# Side-chain replacements in a minibinder against a polymerase beta domain protein

The target is a bacterial polymerase beta domain protein region, possibly one domain of a longer chain. Its site spans a helical face with hydrophobic and basic side chains, a neighboring strand and surrounding loops.

Target sequence: MISKEVLNEVKNRLIATYNPIAIYLFGSYAWGSPTKDSDLDLLIVVDQSEEKSYKRPIAGYKALRGLDISKDIIIYTKKEFDSKTNDVSTLGYKIKKDGKVLYARA

Starting minibinder, 74 residues: LLNPKIRRLIARARATKSPREKGRLLHQIFKEIERAVEAASPESPDEVVDRLVAEAFRMAGLKPDDDFPIPANQ

The predicted pose of the binder on its target:
């Protein structure tokens, strides 16, 4: 169970870290029944990234240290997110369809 | 802090020929290292994470120029 206050802090730290286009919730917190042990599943969409895709989440995990939450952080570029939302077998498609928008840039 | 669960993930990541599966396993390895370091609460957790991740990825056969996509769910 994640409080609204903690979720807002997560949002604010990730905005400061990534300057993202959007942050989505997915997994049990978006479309399931989260338990005490459930990960807070986060997809962060950025304009561009010079980092290899598997390294991108490192900054996010460091930014959220100390909040005592289970989390899973994935970073897509806008191009990757758009490409992946066109394939119904992908996580991106499911997130765009069923995910919850935690943050969207105006 | 490279516990048996993490070591099994490293072995799977080293063995796979699938770039998508390797990317998924590398992500899972990182996540499990973060969990282990958070639980242990070391003096310099960011430095410990960086060191363990570098070692784990090297053991998984990651080369400096490799890149692997973050895959869809299983």
């Amino acid at each position: 169970m994640i409080s609204k206050e903690v979720l807002n802090e997560v949002k604010n730290r990730l905005i400061a870290t990534y300057n993202p286009i959007a942050i989505y919730l997915f997994g049990s917190y978006a479309w399931g029944s989260p338990t005490k042990d459930s990960d807070l599943d986060l997809l962060i969409v950025v304009d561009q990234s010079e980092e290899k895709s598997y390294k991108r989440p490192i900054a996010g995990y460091k930014a959220l240290r100390g909040l005592d939450i289970s989390k899973d952080i994935i970073i897509y570029t806008k191009k990757e997110f758009d490409s992946k939302t066109n394939d119904v077998s992908t996580l991106g498609y499911k997130i765009k369809k069923d995910g919850k928008v935690l943050y969207a840039r105006a | 802090l490279l516990n048996p669960k993490i070591r099994r993930l490293i072995a799977r990541a080293r063995a796979t020929k699938s770039p998508r599966e390797k990317g998924r396993l590398l992500h899972q390895i990182f996540k499990e290292i973060e969990r282990a370091v958070e639980a242990a609460s070391p003096e310099s957790p960011d430095e410990v994470v960086d060191r363990l991740v570098a070692e784990a990825f090297r053991m998984a056969g990651l080369k400096p120029d490799d890149d692997f996509p973050i895959p869809a769910n299983q």

All structures and changes in binding described here are inferred by computation, not measured. Each design is compared with the template, the best sequence up to that point, and replacements carry forward only when their design becomes the template.

## The binder's C-terminal loop and helix 2

Design 1 makes A72D in the binder's loop, where alanine rests against target Leu91. Predicted binding is stronger, and this becomes the template. The aspartate forms a salt bridge with target Lys84 and a backbone hydrogen bond with target Leu91, which probably anchor the loop's end.

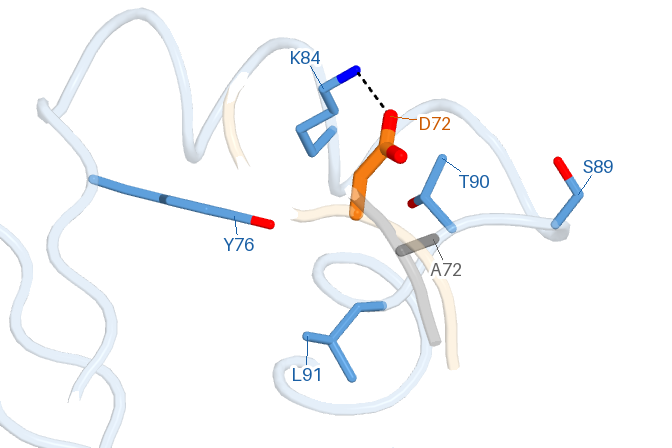
A72D near target Lys84 and Leu91, with the old side chain gray, the new one orange and target residues blue. Only one of the repeated predictions is pictured each time, with dashes for its possible hydrogen bonds; the text counts only contacts that most of the models share.

Design 2 combines D65E and P69S in the same loop. The backbone of binder Asp65 hydrogen-bonds to target Lys52, while binder Pro69 grazes target Ser53. Predicted binding is much weaker. Neither new residue keeps a steady contact. Losing proline's rigidity or lengthening the acid may disturb the loop, but the effects cannot be separated.

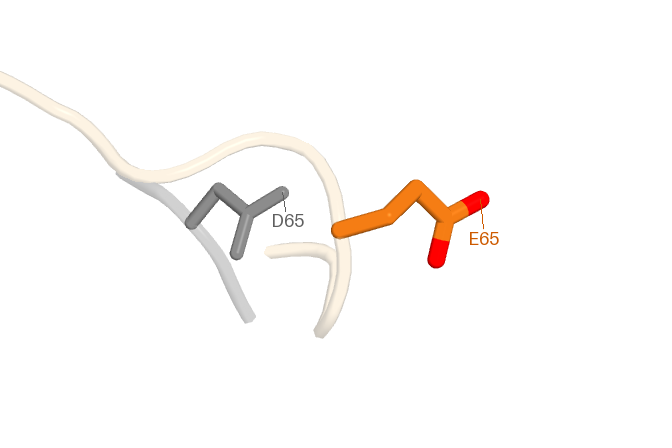
D65E, with the old binder laid onto the new pose and no target residue close enough to draw.

In design 3, H27W replaces a helix 2 histidine that hydrogen-bonds to target Tyr61. The result is weaker predicted binding. Tryptophan lies against target Pro57, and binder Lys31 loses its salt bridge to target Asp39, suggesting that the larger ring disrupts nearby polar pairings.

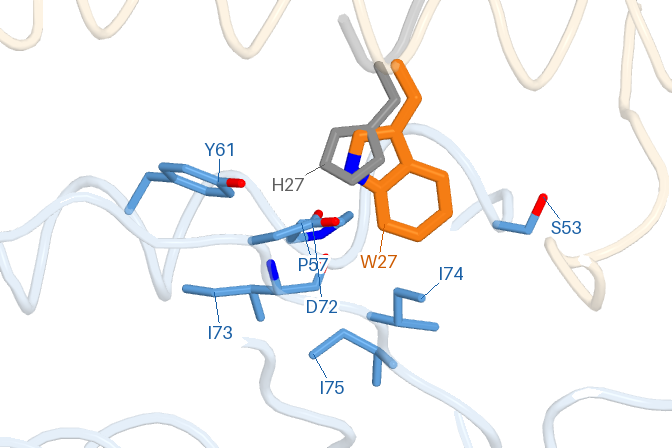
H27W near target Pro57, Tyr61 and Asp72.

Design 4 pairs E34N in helix 2 with I70A in the loop. The glutamate touches target Tyr61 and forms a salt bridge with target Arg65; the isoleucine contacts target Tyr76, Glu80 and Lys84. Binding is predicted to be stronger, so both replacements enter the template. Asparagine keeps the Tyr61 contact and hydrogen-bonds to Arg65, alanine still meets Tyr76, and binder His27 switches from target Tyr61 to target Asp72. Smaller side chains may let the binder settle better, though neither replacement can be credited alone.

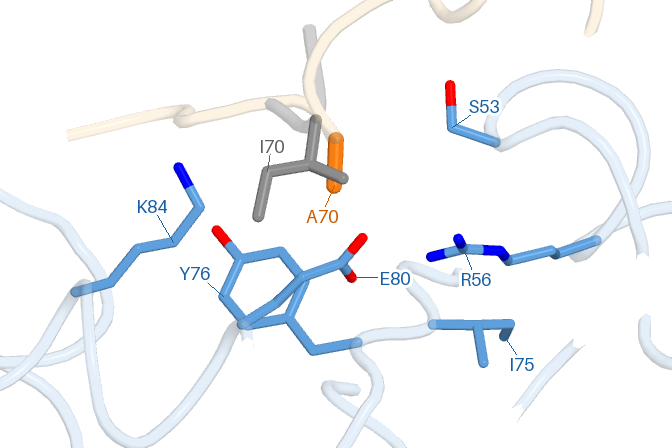
I70A near target Tyr76, Glu80 and Lys84.

Design 5 applies F68N to a loop phenylalanine that leans on target Tyr54 and hydrogen-bonds through its backbone to target Ser53. Predicted binding becomes far weaker. Asparagine only brushes target Lys52 and Ser53, and the binder shifts, drawing its Phe30 away from target Pro57, Ile58 and Tyr61. The aromatic contact apparently helps position the whole binder.

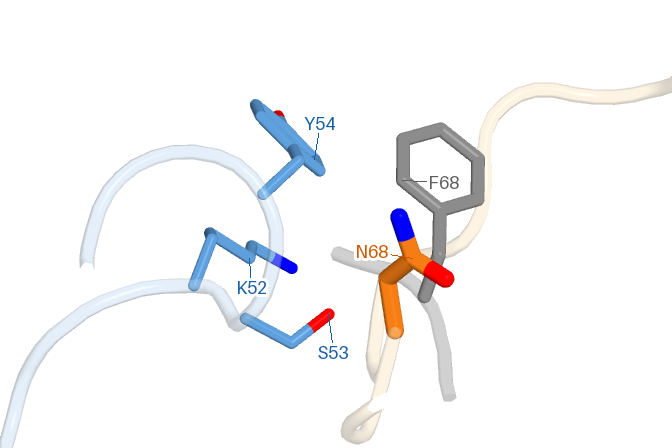
F68N beside target Lys52, Ser53 and Tyr54.

Design 6, L62T, changes another loop residue in contact with target Tyr54. Here predicted binding is weaker. Threonine scarcely reaches the ring, and its short, partly polar side chain probably covers it poorly.

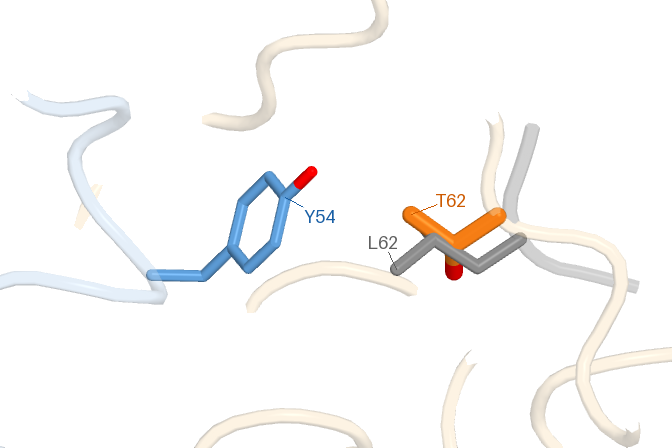
L62T beside target Tyr54.

## The charged surfaces of helices 2 and 3

Design 7 carries K31N, P45Q and D66W. In the template, binder Lys31 forms salt bridges with target Asp39 and Asp72, binder Pro45 meets target Arg65, and the backbone of binder Asp66 hydrogen-bonds to target Lys52. Predicted binding is much weaker, and the binder cannot be placed reliably on the target. Lost charge pairing may contribute, but there are no dependable contacts to identify the cause.

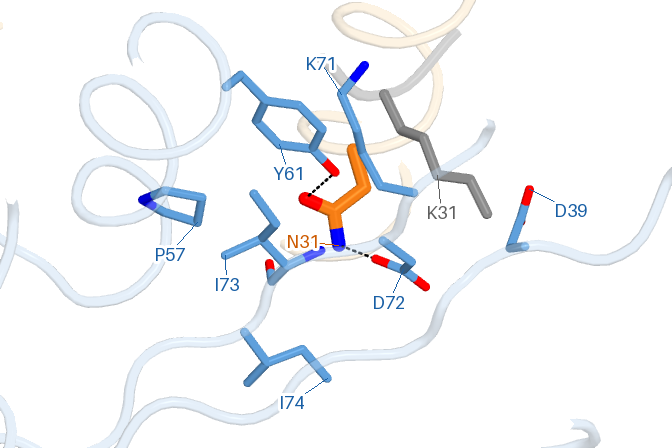
K31N with target Asp39, Tyr61 and Asp72.

Design 8 brings together R35K, L62M and D65Y. The arginine pairs with target Asp39, the leucine touches target Tyr54, and the aspartate's backbone bonds to target Lys52. The combination gives far weaker predicted binding. Lysine finds no stable partner and tyrosine only skims Lys52. Methionine stays on Tyr54, but binder Phe68 leaves it. As in design 2, which also changes binder Asp65, a disturbed loop is plausible, although no replacement is isolated.

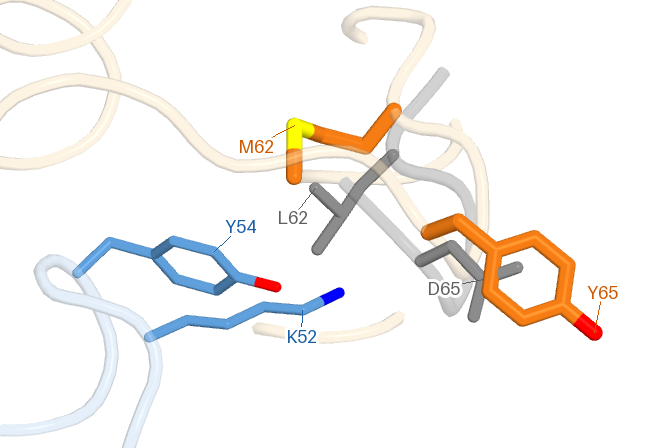
L62M and D65Y near target Lys52 and Tyr54.

In design 9, D50N replaces a helix 3 aspartate that forms a salt bridge with target Lys62. Binding is predicted to be weaker. Asparagine is similar in size but makes no lasting contact, so the negative charge is probably what matters.

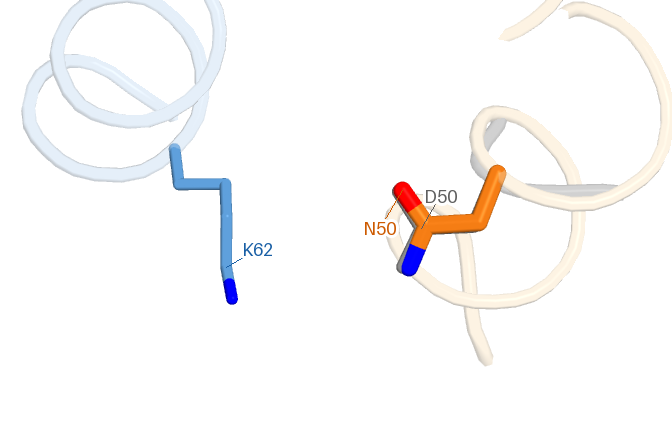
D50N beside target Lys62.

Design 10 makes R35N, E38D and Q74V. Binder Arg35 pairs with target Asp39, binder Glu38 pairs with target Arg65 and Lys71, and binder Gln74 touches target Thr90 and Leu91. Predicted binding comes out weaker. Asparagine bonds to the Lys71 backbone, aspartate keeps a salt bridge only with Lys71, and valine retains the Leu91 contact. Reduced charge pairing may be responsible, but each replacement's share is unknown.

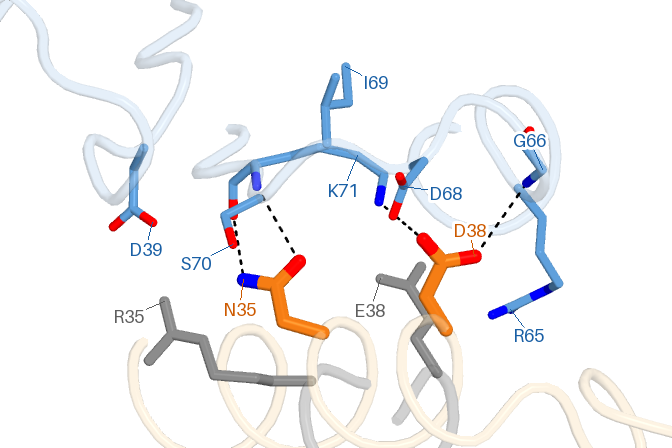
E38D and R35N near target Asp39, Arg65 and Lys71.

Design 11 changes only the glutamate between target Arg65 and Lys71, through E38W. Much weaker predicted binding follows. Tryptophan lies against target Arg65 and Gly66 but cannot form salt bridges, and binder Asn34 loses its hydrogen bond to Arg65. This basic patch seems to suit an acid better than a bulky ring.

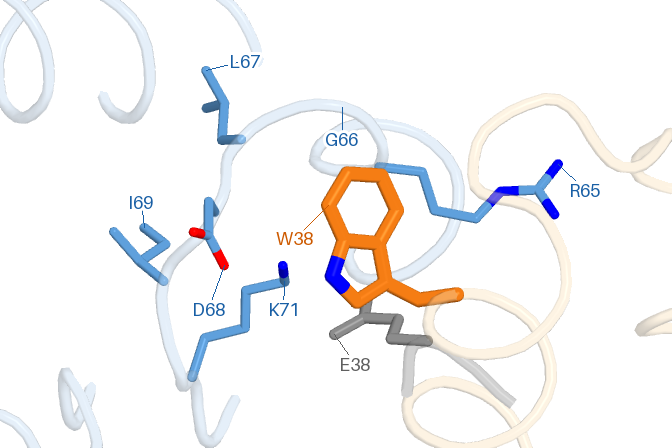
E38W near target Arg65, Gly66 and Lys71.

## The target's helical face and adjoining strand

Design 12 introduces V49F in helix 3, where valine lightly touches target Arg65. Predicted binding is stronger, and the template takes up the replacement. Phenylalanine reaches target Ile58, probably burying more hydrophobic surface, while binder Leu26 and Phe30 gain contact with target Tyr54.

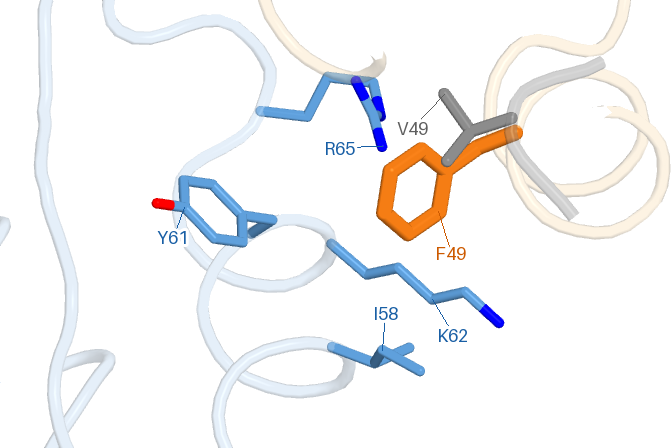
V49F among target Ile58, Tyr61, Lys62 and Arg65.

Design 13 combines F30R, L62V and A70S. The phenylalanine contacts target Tyr54, Lys55 and Ile58, the leucine target Tyr54, and the alanine target Tyr76. With stronger predicted binding, this becomes the template. Arginine hydrogen-bonds to the Tyr54 backbone and lies along target Pro57, Ile58 and Tyr61, while valine and serine keep their predecessors' partners. Binder Phe49 also gains contact with target Tyr61 and Lys62. That broader packing may help, but the gain belongs to the replacements as a set.

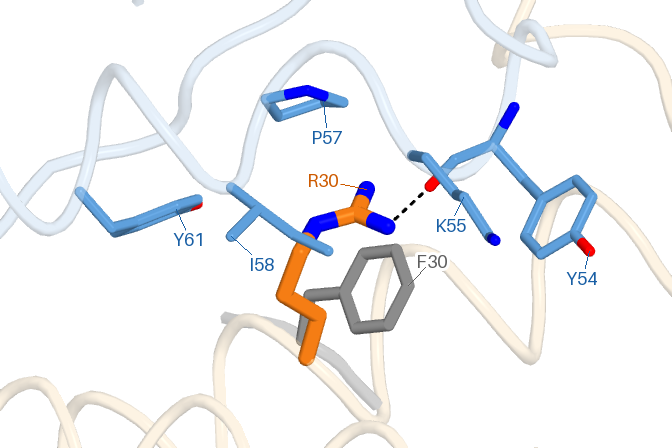
F30R near target Tyr54, Pro57, Ile58 and Tyr61.

Design 14 makes D46A and F57V in helix 3. The aspartate touches target Lys62 and forms a salt bridge with target Arg65, and the phenylalanine sits on target Tyr54. Predicted binding is far weaker, with no trustworthy bound arrangement. Removing a charge pair and an aromatic contact together may leave the helix poorly anchored, though either loss could dominate.

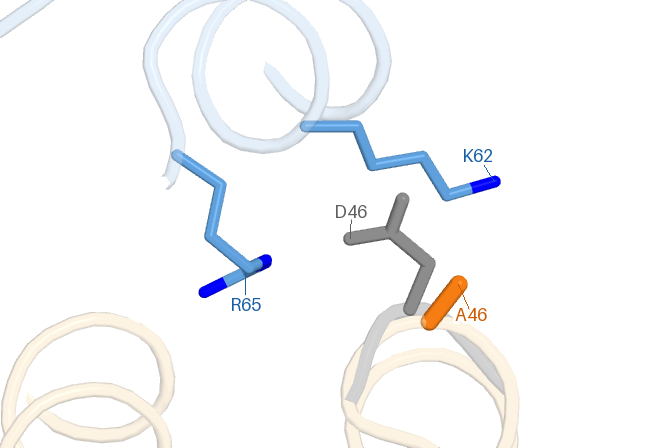
D46A near target Lys62 and Arg65, with the variant laid onto the earlier design's pose.

In design 15, K31Y replaces the helix 2 lysine paired with target Asp39 and Asp72. Predicted binding is essentially unchanged, and the template keeps lysine. Tyrosine hydrogen-bonds to Asp39 and rests against target Lys71 and Asp72, while binder Arg35 loses its salt bridge to Asp39. The new contacts may offset the lost charge pairs.

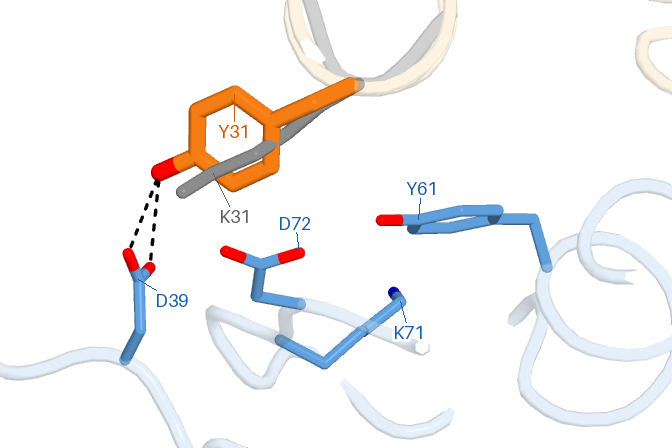
K31Y near target Asp39, Lys71 and Asp72.

Design 16 applies R30T to the arginine that bonds to the backbone of target Tyr54 and contacts target Pro57, Ile58 and Tyr61. Binding is predicted to be stronger, and the replacement is kept. Threonine touches only Tyr61, but binder Lys31 now meets that ring too, and binder Val53 reaches Ile58. The smaller side chain may let its neighbors approach more closely.

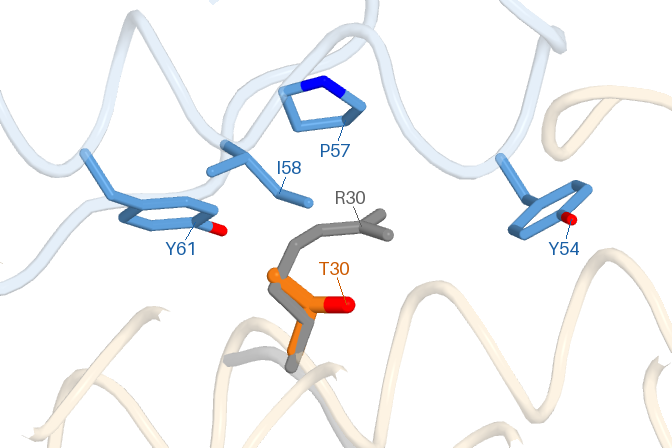
R30T near target Tyr54, Pro57, Ile58 and Tyr61.

## The whole interface

Design 16 is the best overall, with a confidently modelled interface and much stronger predicted binding than the start. It differs from the start by F30T, E34N, V49F, L62V, I70S and A72D.

Its sequence: LLNPKIRRLIARARATKSPREKGRLLHQITKEINRAVEAASPESPDEVFDRLVAEAFRMAGVKPDDDFPSPDNQ

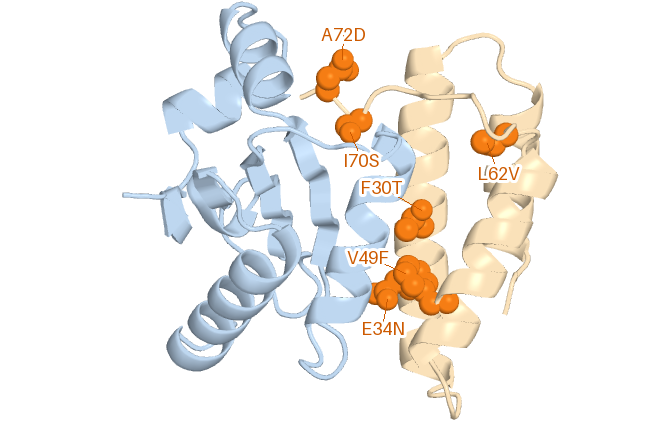
The final complex, with the target pale blue, the binder pale orange and side chains that differ from the start as orange spheres.

The predictions favor hydrophobic cover on the target's helical face. Binder Phe49 covers target Ile58 and Tyr61, with a compact threonine preferred over arginine at binder position 30. Binder Phe68, Phe57 and a nonpolar residue at position 62 surround target Tyr54, though Phe57 is never varied alone.

Around this patch, they favor acids facing the target's basic residues: binder Glu38 with target Arg65 and Lys71, binder Asp50 with target Lys62, binder Asp72 with target Lys84 and, less certainly, binder Asp46 with target Arg65. Binder position 31 accepts lysine or tyrosine opposite target Asp39 and Asp72. Asparagine at binder position 34 and a small residue at 70 are supported only in combinations.

The predictions argue against tryptophan at binder positions 27 and 38, neutralizing position 50, and short polar side chains at 62 and 68. They also suggest caution in altering the binder's loop around Asp65, whose backbone meets target Lys52.